The starting design is a 126-residue nanobody directed at an alpha/beta hydrolase from Actinomadura.

Target: MSRLRLFRHTVPLMLVAAMVAVAPPARAGTNVHEGSIDGAPYRVEVPSHWNGTLLLWSHGAYSLEFPAPSEIALTNHPATKQWLLDHGYALAASQYRTARGWGVVESGLKDQIGLLDWFTANIGKPRRTISAGASAGGLVAALCVRLRWDTRG

Starting design: QVQLVESGGGLVQAGGSLRLSCAASGRTVSKLPFGWFRQAPGKEREIVGAIGADGGSTYYADSVRGRVTISRDYAQNTVYLQMNSLKPEDTAVYYCAAIGEKDYYNPFDIESYGYWGQGTQVTVSS

Predicted complex (target, then binder):
């Protein structure tokens, strides 16, 4: 994990701690879509210079003891997200109807496929979709590829 | 099989507003994503923005972001382009377009659109 040993003191990338208080809603040239499909919250970000590739991110199971995260992660790291958007990738992720416990894989699979259908109807049909995920989300991602794309997906 | 007819163009002063309409007819028009394009004299046709099948998913070219809004009315089978804060650089023929039948389509690629209207002239005077 590259991180931030950038260490310096200047405002190199996000260009400093002052950025901590600001979560940009969308940069110029990025279209943000949020909503719910069959009770599953989702987020999609599409740059205006979309290169035709979509990254579908599948999160892992959340603890039953705590509230699910309020923000929907589109990648494993904020710097990766920004790099992908800057290079024209569209990003999408469902939070799933059931993000905790035993239902994560089944719910995640159904809800991510539903999000892909929504994307095709409302944004575009990708030239290529990269399916990725963490932990149990990695299984969701692999199953999405198996169910949706036989050769290219 | 899909027919598109634009209307609402005309002459407007810089800083003014104008709403263009695109009347669509044919099967399954309610399921198609639409785009608005424009072509200034001597220039290539360029995207202004697009709207998805659900009517709420919109995206805009950087040159017009914040100044235009695309919407659609399913009962009238009509797509609208609301333009505000018009500049002389917005002078162009404006075209409505719908996504064609493709194995891949990107709403920002003009070649993704298979159905086109005849266009309506917008002239912004300085």
């Amino acid at each position: 994990m590259s991180r931030l040993r950038l260490f310096r003191h200047t405002v190199p990338l996000m260009l400093v701690a002052a950025m901590v208080a600001v979560a940009p809603p969308a940069r110029a040239g990025t279209n943000v879509h949020e909503g719910s499909i069959d009770g599953a919250p989702y987020r999609v970000e599409v740059p205006s210079h979309w290169n035709g590739t979509l990254l579908l991110w599948s999160h892992g199971a959340y603890s039953l003891e705590f509230p699910a995260p309020s923000e929907i992660a589109l990648t494993n790291h904020p710097a990766t997200k920004q790099w992908l958007l800057d290079h024209g990738y569209a990003l999408a992720a469902s939070q799933y109807r059931t993000a905790r416990g035993w239902g994560v894989v089944e719910s995640g699979l159904k809800d991510q496929i539903g999000l892909l259908d929504w994307f095709t109807a409302n944004i575009g049909k990708p030239r290529r979709t990269i399916s990725a995920g963490a932990s149990a989300g990695g299984l969701v991602a692999a199953l999405c590829v198996r169910l949706r794309w036989d050769t290219r997906g | 099989q899909v027919q598109l007819v634009e209307s609402g163009g005309g002459l407007v002063q810089a800083g003014g507003s104008l709403r263009l309409s695109c009347a669509a007819s044919g099967r399954t028009v309610s399921k198609l994503p639409f785009g608005w394009f424009r072509q200034a004299p001597g220039k290539e046709r360029e995207i202004v923005g697009a709207i998805g099948a659900d009517g709420g998913s919109t995206y805009y070219a950087d040159s017009v972001r914040g100044r235009v809004t695309i919407s659609r009315d399913y009962a009238q089978n009509t797509v609208y382009l609301q333009m505000n804060s018009l500049k002389p650089e917005d002078t162009a023929v404006y075209y409505c377009a719908a996504i064609g039948e493709k194995d891949y389509y990107n709403p920002f690629d003009i070649e993704s659109y298979g159905y086109w209207g005849q266009g309506t002239q917008v002239t912004v005077s300085s």

Numbering is sequential along each chain, not an antibody scheme. All structures, gains, losses and neutral effects here are computed, not measured.

The binder's CDR2 loop rests against a target helix, with A53, D54 and S57 meeting target W118, A121 and N122. In CDR3, Y104 and Y105 lie along target loop G124–R127, while N106, P107 and F108 gather around target W50. Framework residues Y59 and R65 reach target N31.

## Candidate 1

Would you expect G52P/A53K/Y104D to destabilise the complex?

Result: Yes, it is likely destabilised, and the starting design stays. No reliable binding position emerges. Binder Y104 lay against target G52, P126 and R127, a surface aspartate may cover poorly. Proline could also distort CDR2.

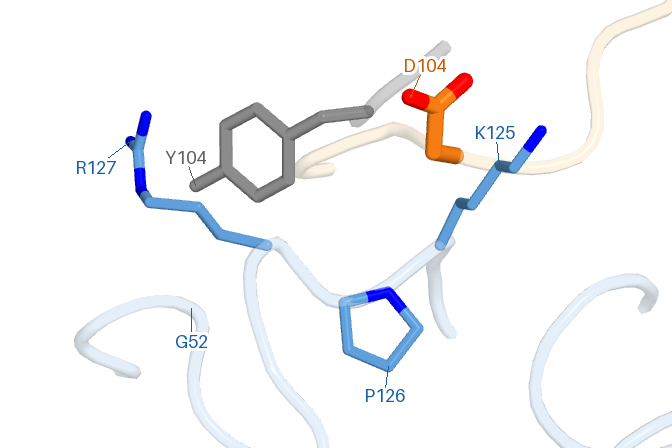
Y104D overlaid on the earlier pose near target P126 and R127, with the old side chain gray, the new orange and target residues blue. Here and below, any dashes link polar atoms that lie close in one sampled model; some don't hold up in repeat predictions, and the text doesn't count them.

## Candidate 2

Should you prioritize A53R/P107R when choosing binders to make?

Result: Yes, predicted binding rises sharply, making this the best design so far. Binder P107 rested on target W50 and I123. R107 instead hydrogen-bonds to target N31 and the backbones of N122 and I123. The binder shifts, bringing its P33 against the helix and taking its Y59 off target N31. Binder R53 keeps alanine's contacts, so the long, polar R107 is the likelier contributor, though neither substitution is tested alone.

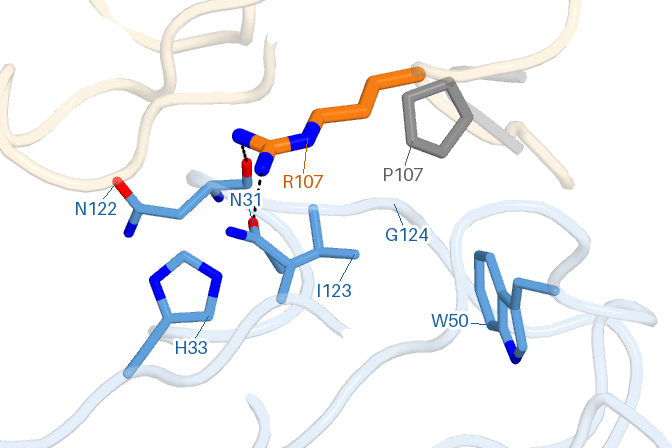
P107R beside target N31, W50, N122 and I123.

## Candidate 3

Is G55A/D103P likely to gain or lose affinity?

Result: It likely gains affinity, and both substitutions carry forward. The contacts do not explain why: binder position 55 still has no lasting partner, and 103 still only grazes target K125. Stiffer loops are one possibility.

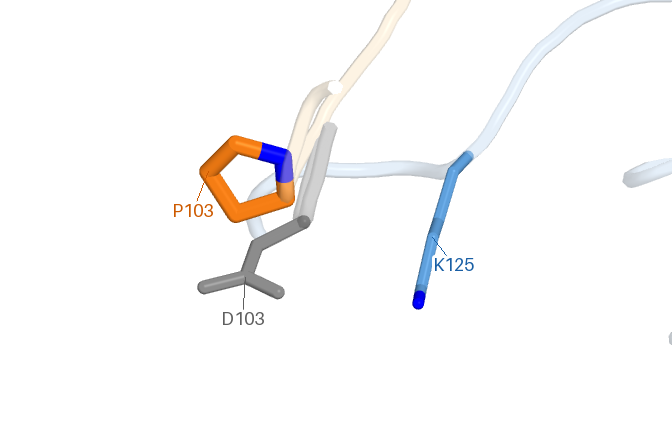
D103P beside target K125.

## Candidate 4

Does Y105K/F108Q raise predicted binding?

Result: No, it lowers it greatly. Binder Y105 covered target T120, G124 and K125, while binder F108 covered V46, S48 and W50. Exchanging both rings for flexible polar chains may remove too much packing, although the variant cannot be placed reliably.

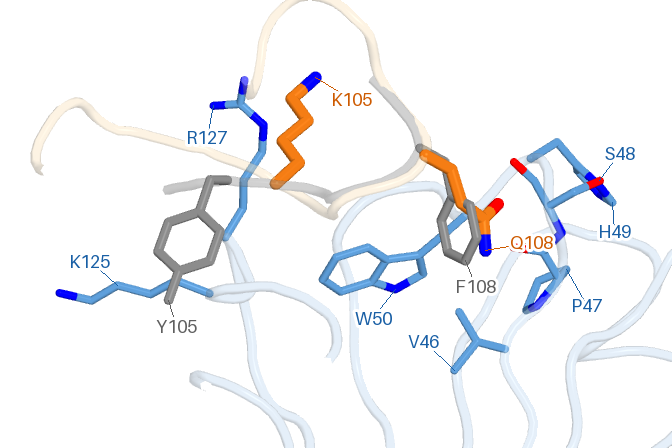
Y105K/F108Q overlaid on the earlier pose near target S48, W50 and K125.

## Candidate 5

Would you expect D54L/R107Y to destabilise the complex?

Result: Yes, it is likely much less stable, with no clear binding mode. Leucine cannot reproduce the hydrogen bond from binder D54 to target W118, and tyrosine probably cannot bridge target N31 and N122 as arginine did.

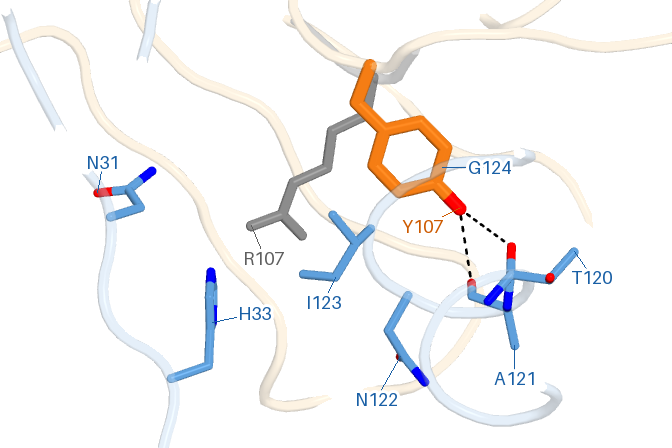
R107Y beside target N31, N122 and I123.

## Candidate 6

Does G52S/R107F deserve priority?

Result: No, predicted binding falls steeply, and the placement is uncertain. Phenylalanine has no side-chain donors for target N31 or the N122 backbone. Serine may also crowd the spot where binder G52 skimmed the helix.

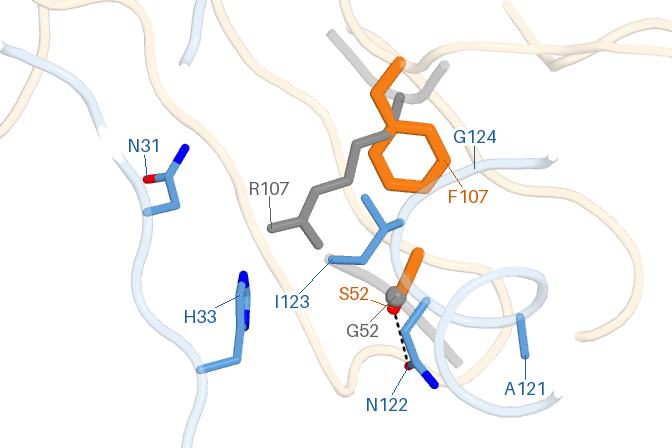
R107F/G52S near target N31, A121 and N122.

## Candidate 7

Is G52N/N106A likely to gain or lose affinity?

Result: It likely loses a great deal. Binder N106 leaned on target W50 and hydrogen-bonded to its backbone, a role alanine is poorly equipped for. With no dependable structure, losing the glycine at binder position 52 is an equally plausible cause.

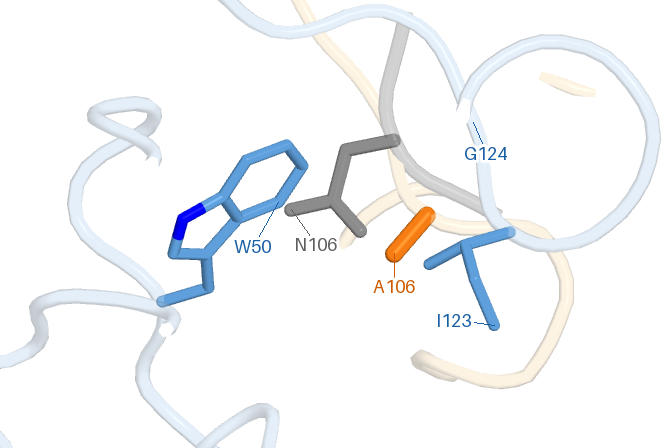
N106A near target W50, I123 and G124.

## Candidate 8

Does S57W/Y104V/Y105A raise predicted binding?

Result: No, it drops sharply, and no convincing fit is found. Shrinking both tyrosines probably strips packing from target T120 and G124–R127. Tryptophan may also be too bulky where binder S57 met target N122.

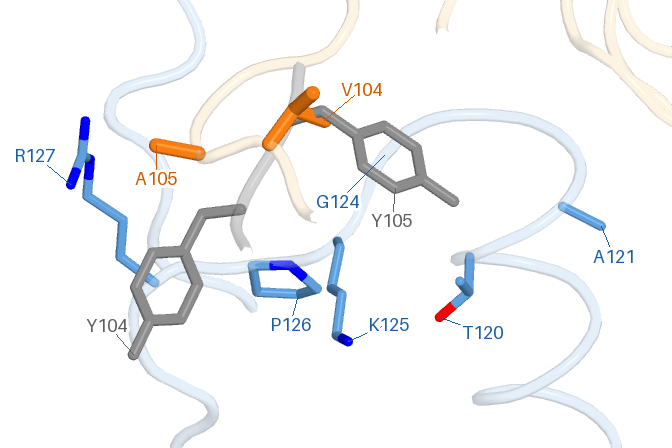
Y105A/Y104V overlaid on the earlier pose near target T120, K125 and R127.

## Candidate 9

Would you expect K31S/L32F to destabilise the complex?

Result: No, stability likely stays about the same, and the pair is not kept. Both CDR1 positions only brush target A121 before and after, which may explain their tolerance.

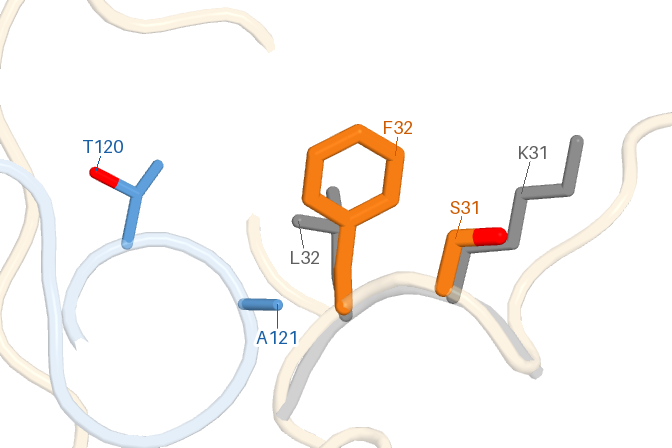
L32F/K31S near target T120 and A121.

## Candidate 10

Should you prioritize Y104W/Y105T?

Result: There is no particular reason to; predicted binding is essentially unchanged, and the best design so far stands. Binder W104 keeps target R127 but loses P126. Binder T105 gives up tyrosine's packing, yet keeps the backbone pairing with target K125 and adds another hydrogen bond there, as does binder K102. These bonds may offset the lost packing.

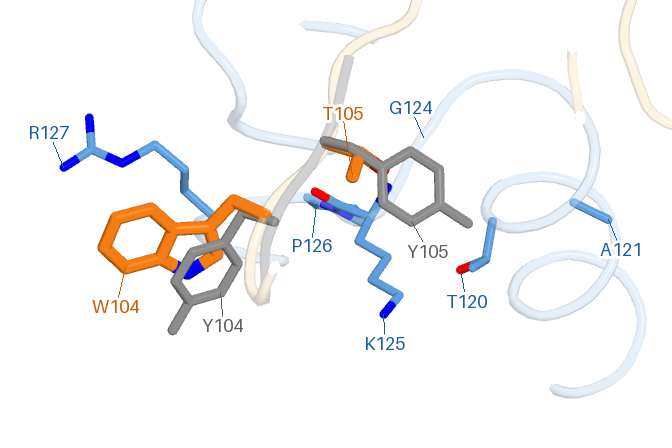
Y105T/Y104W beside target T120, K125, P126 and R127.

## Candidate 11

Is D54M/Y104D likely to gain or lose affinity?

Result: It likely loses affinity. Binder M54 touches target W118 without aspartate's hydrogen bond, and binder D104 leaves target P126 and R127 for K125. Either loss could outweigh the new contacts from binder Y105 to target I123 and G124.

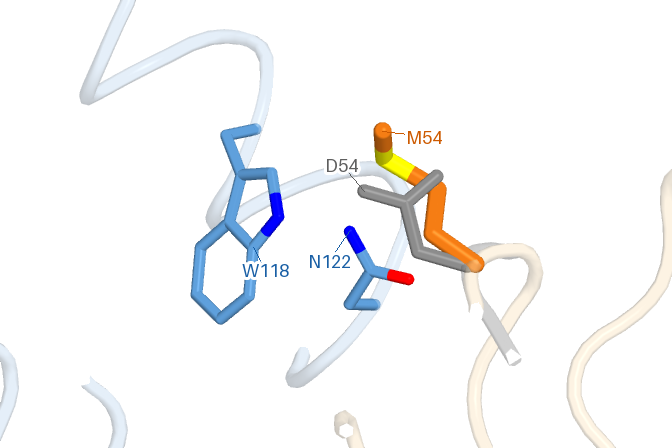
D54M beside target W118 and N122.

## Candidate 12

Does R53K/Y105I/F108L raise predicted binding?

Result: No, it lowers it substantially, leaving the binding position unresolved. Lysine could in principle keep binder R53's backbone bonds. The smaller aliphatic side chains are more suspect, since they replace rings that lay against target T120–K125 and W50.

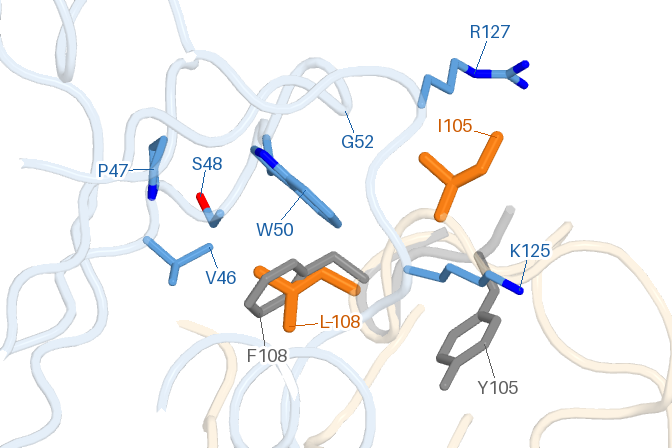
Y105I/F108L overlaid on the earlier pose near target V46, W50 and K125.

## Candidate 13

Would you expect S57R/T58V/R107Y to destabilise the complex?

Result: Yes, a large loss of stability is predicted, with no trustworthy arrangement. Binder S57 touched target N122, and binder T58 and R107 both bonded to target N31. Every aromatic replacement of R107 has accompanied a steep fall, which suggests that the arginine matters.

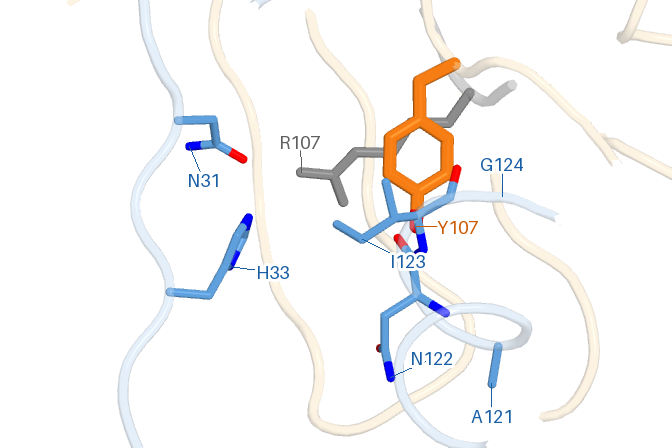
R107Y overlaid on the earlier pose near target N31, H33 and N122.

## Candidate 14

Is R53N/P103I/Y105I worth prioritizing?

Result: No, predicted binding falls heavily, and the new contacts are unclear. Isoleucine cannot supply binder Y105's hydrogen bond to the target T120 backbone. Losing binder P103's rigidity or R53's fit against target A121 may add to the cost.

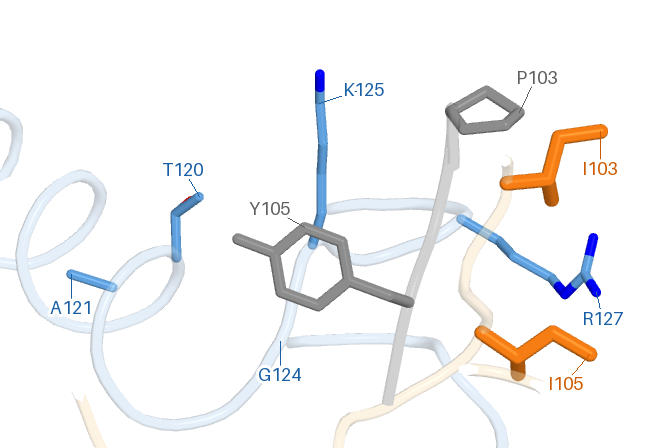
Y105I/P103I overlaid on the earlier pose near target T120, G124 and K125.

## Candidate 15

Is G56S/S57A/F108R likely to gain or lose affinity?

Result: It likely gains affinity, and all three substitutions are kept. Binder R108 trades phenylalanine's packing for a hydrogen bond to the target S48 backbone. Binder A57 still rests on target N122, and binder S56 has no stable partner. Elsewhere, binder Y59 leaves target S48, and binder N106 loses its bond to target W50. Arginine may suit this loop's backbone carbonyl, but the gain cannot be assigned to one change.

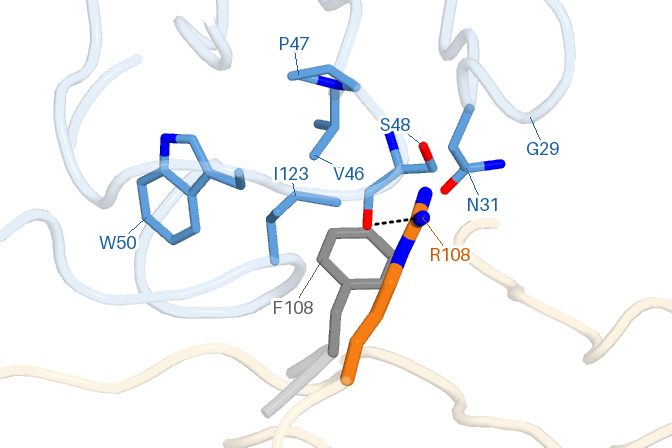
F108R beside target V46, S48 and W50.

## What the target wants

Candidate 15 is the best overall, predicted to bind far better than the start. It carries A53R/G55A/G56S/S57A/D103P/P107R/F108R.

Final design: QVQLVESGGGLVQAGGSLRLSCAASGRTVSKLPFGWFRQAPGKEREIVGAIGRDASATYYADSVRGRVTISRDYAQNTVYLQMNSLKPEDTAVYYCAAIGEKPYYNRRDIESYGYWGQGTQVTVSS

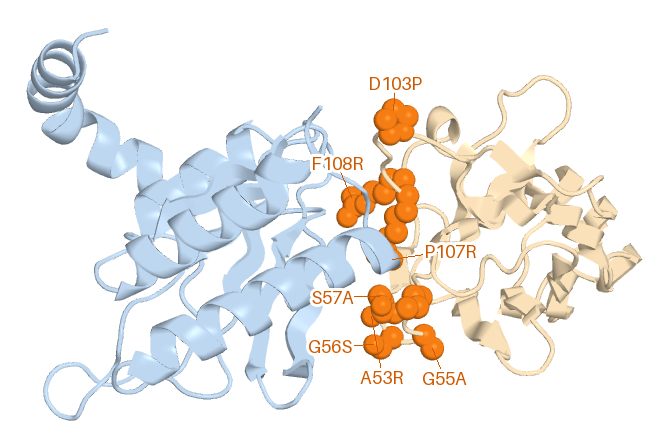
The final complex, with the target pale blue, the binder pale orange and side chains that differ from the start as orange spheres.

The predictions favor a binder that hydrogen-bonds along the end of the target helix and the following loop, largely to backbone atoms. Since substitutions always came in groups, each preference is an inference.

In CDR3, they favor arginine at 107, which in the final design reaches target N31, H33, N122 and I123. An aromatic residue suits 104, against target R127. Position 105 pairs with the target K125 backbone and suits tyrosine, although threonine is tolerated alongside binder W104. Asparagine at 106 lies on target W50, and 108 need not be aromatic, since arginine can bond to target S48.

In CDR2, they favor glycine at 52, backbone bonds from R53 to the helix, aspartate at 54 for target W118, and a small side chain at 57.

They argue against aromatics at binder 107, aspartate at 104, lysine or purely aliphatic residues at 105, bulk at 57, and replacing binder G52.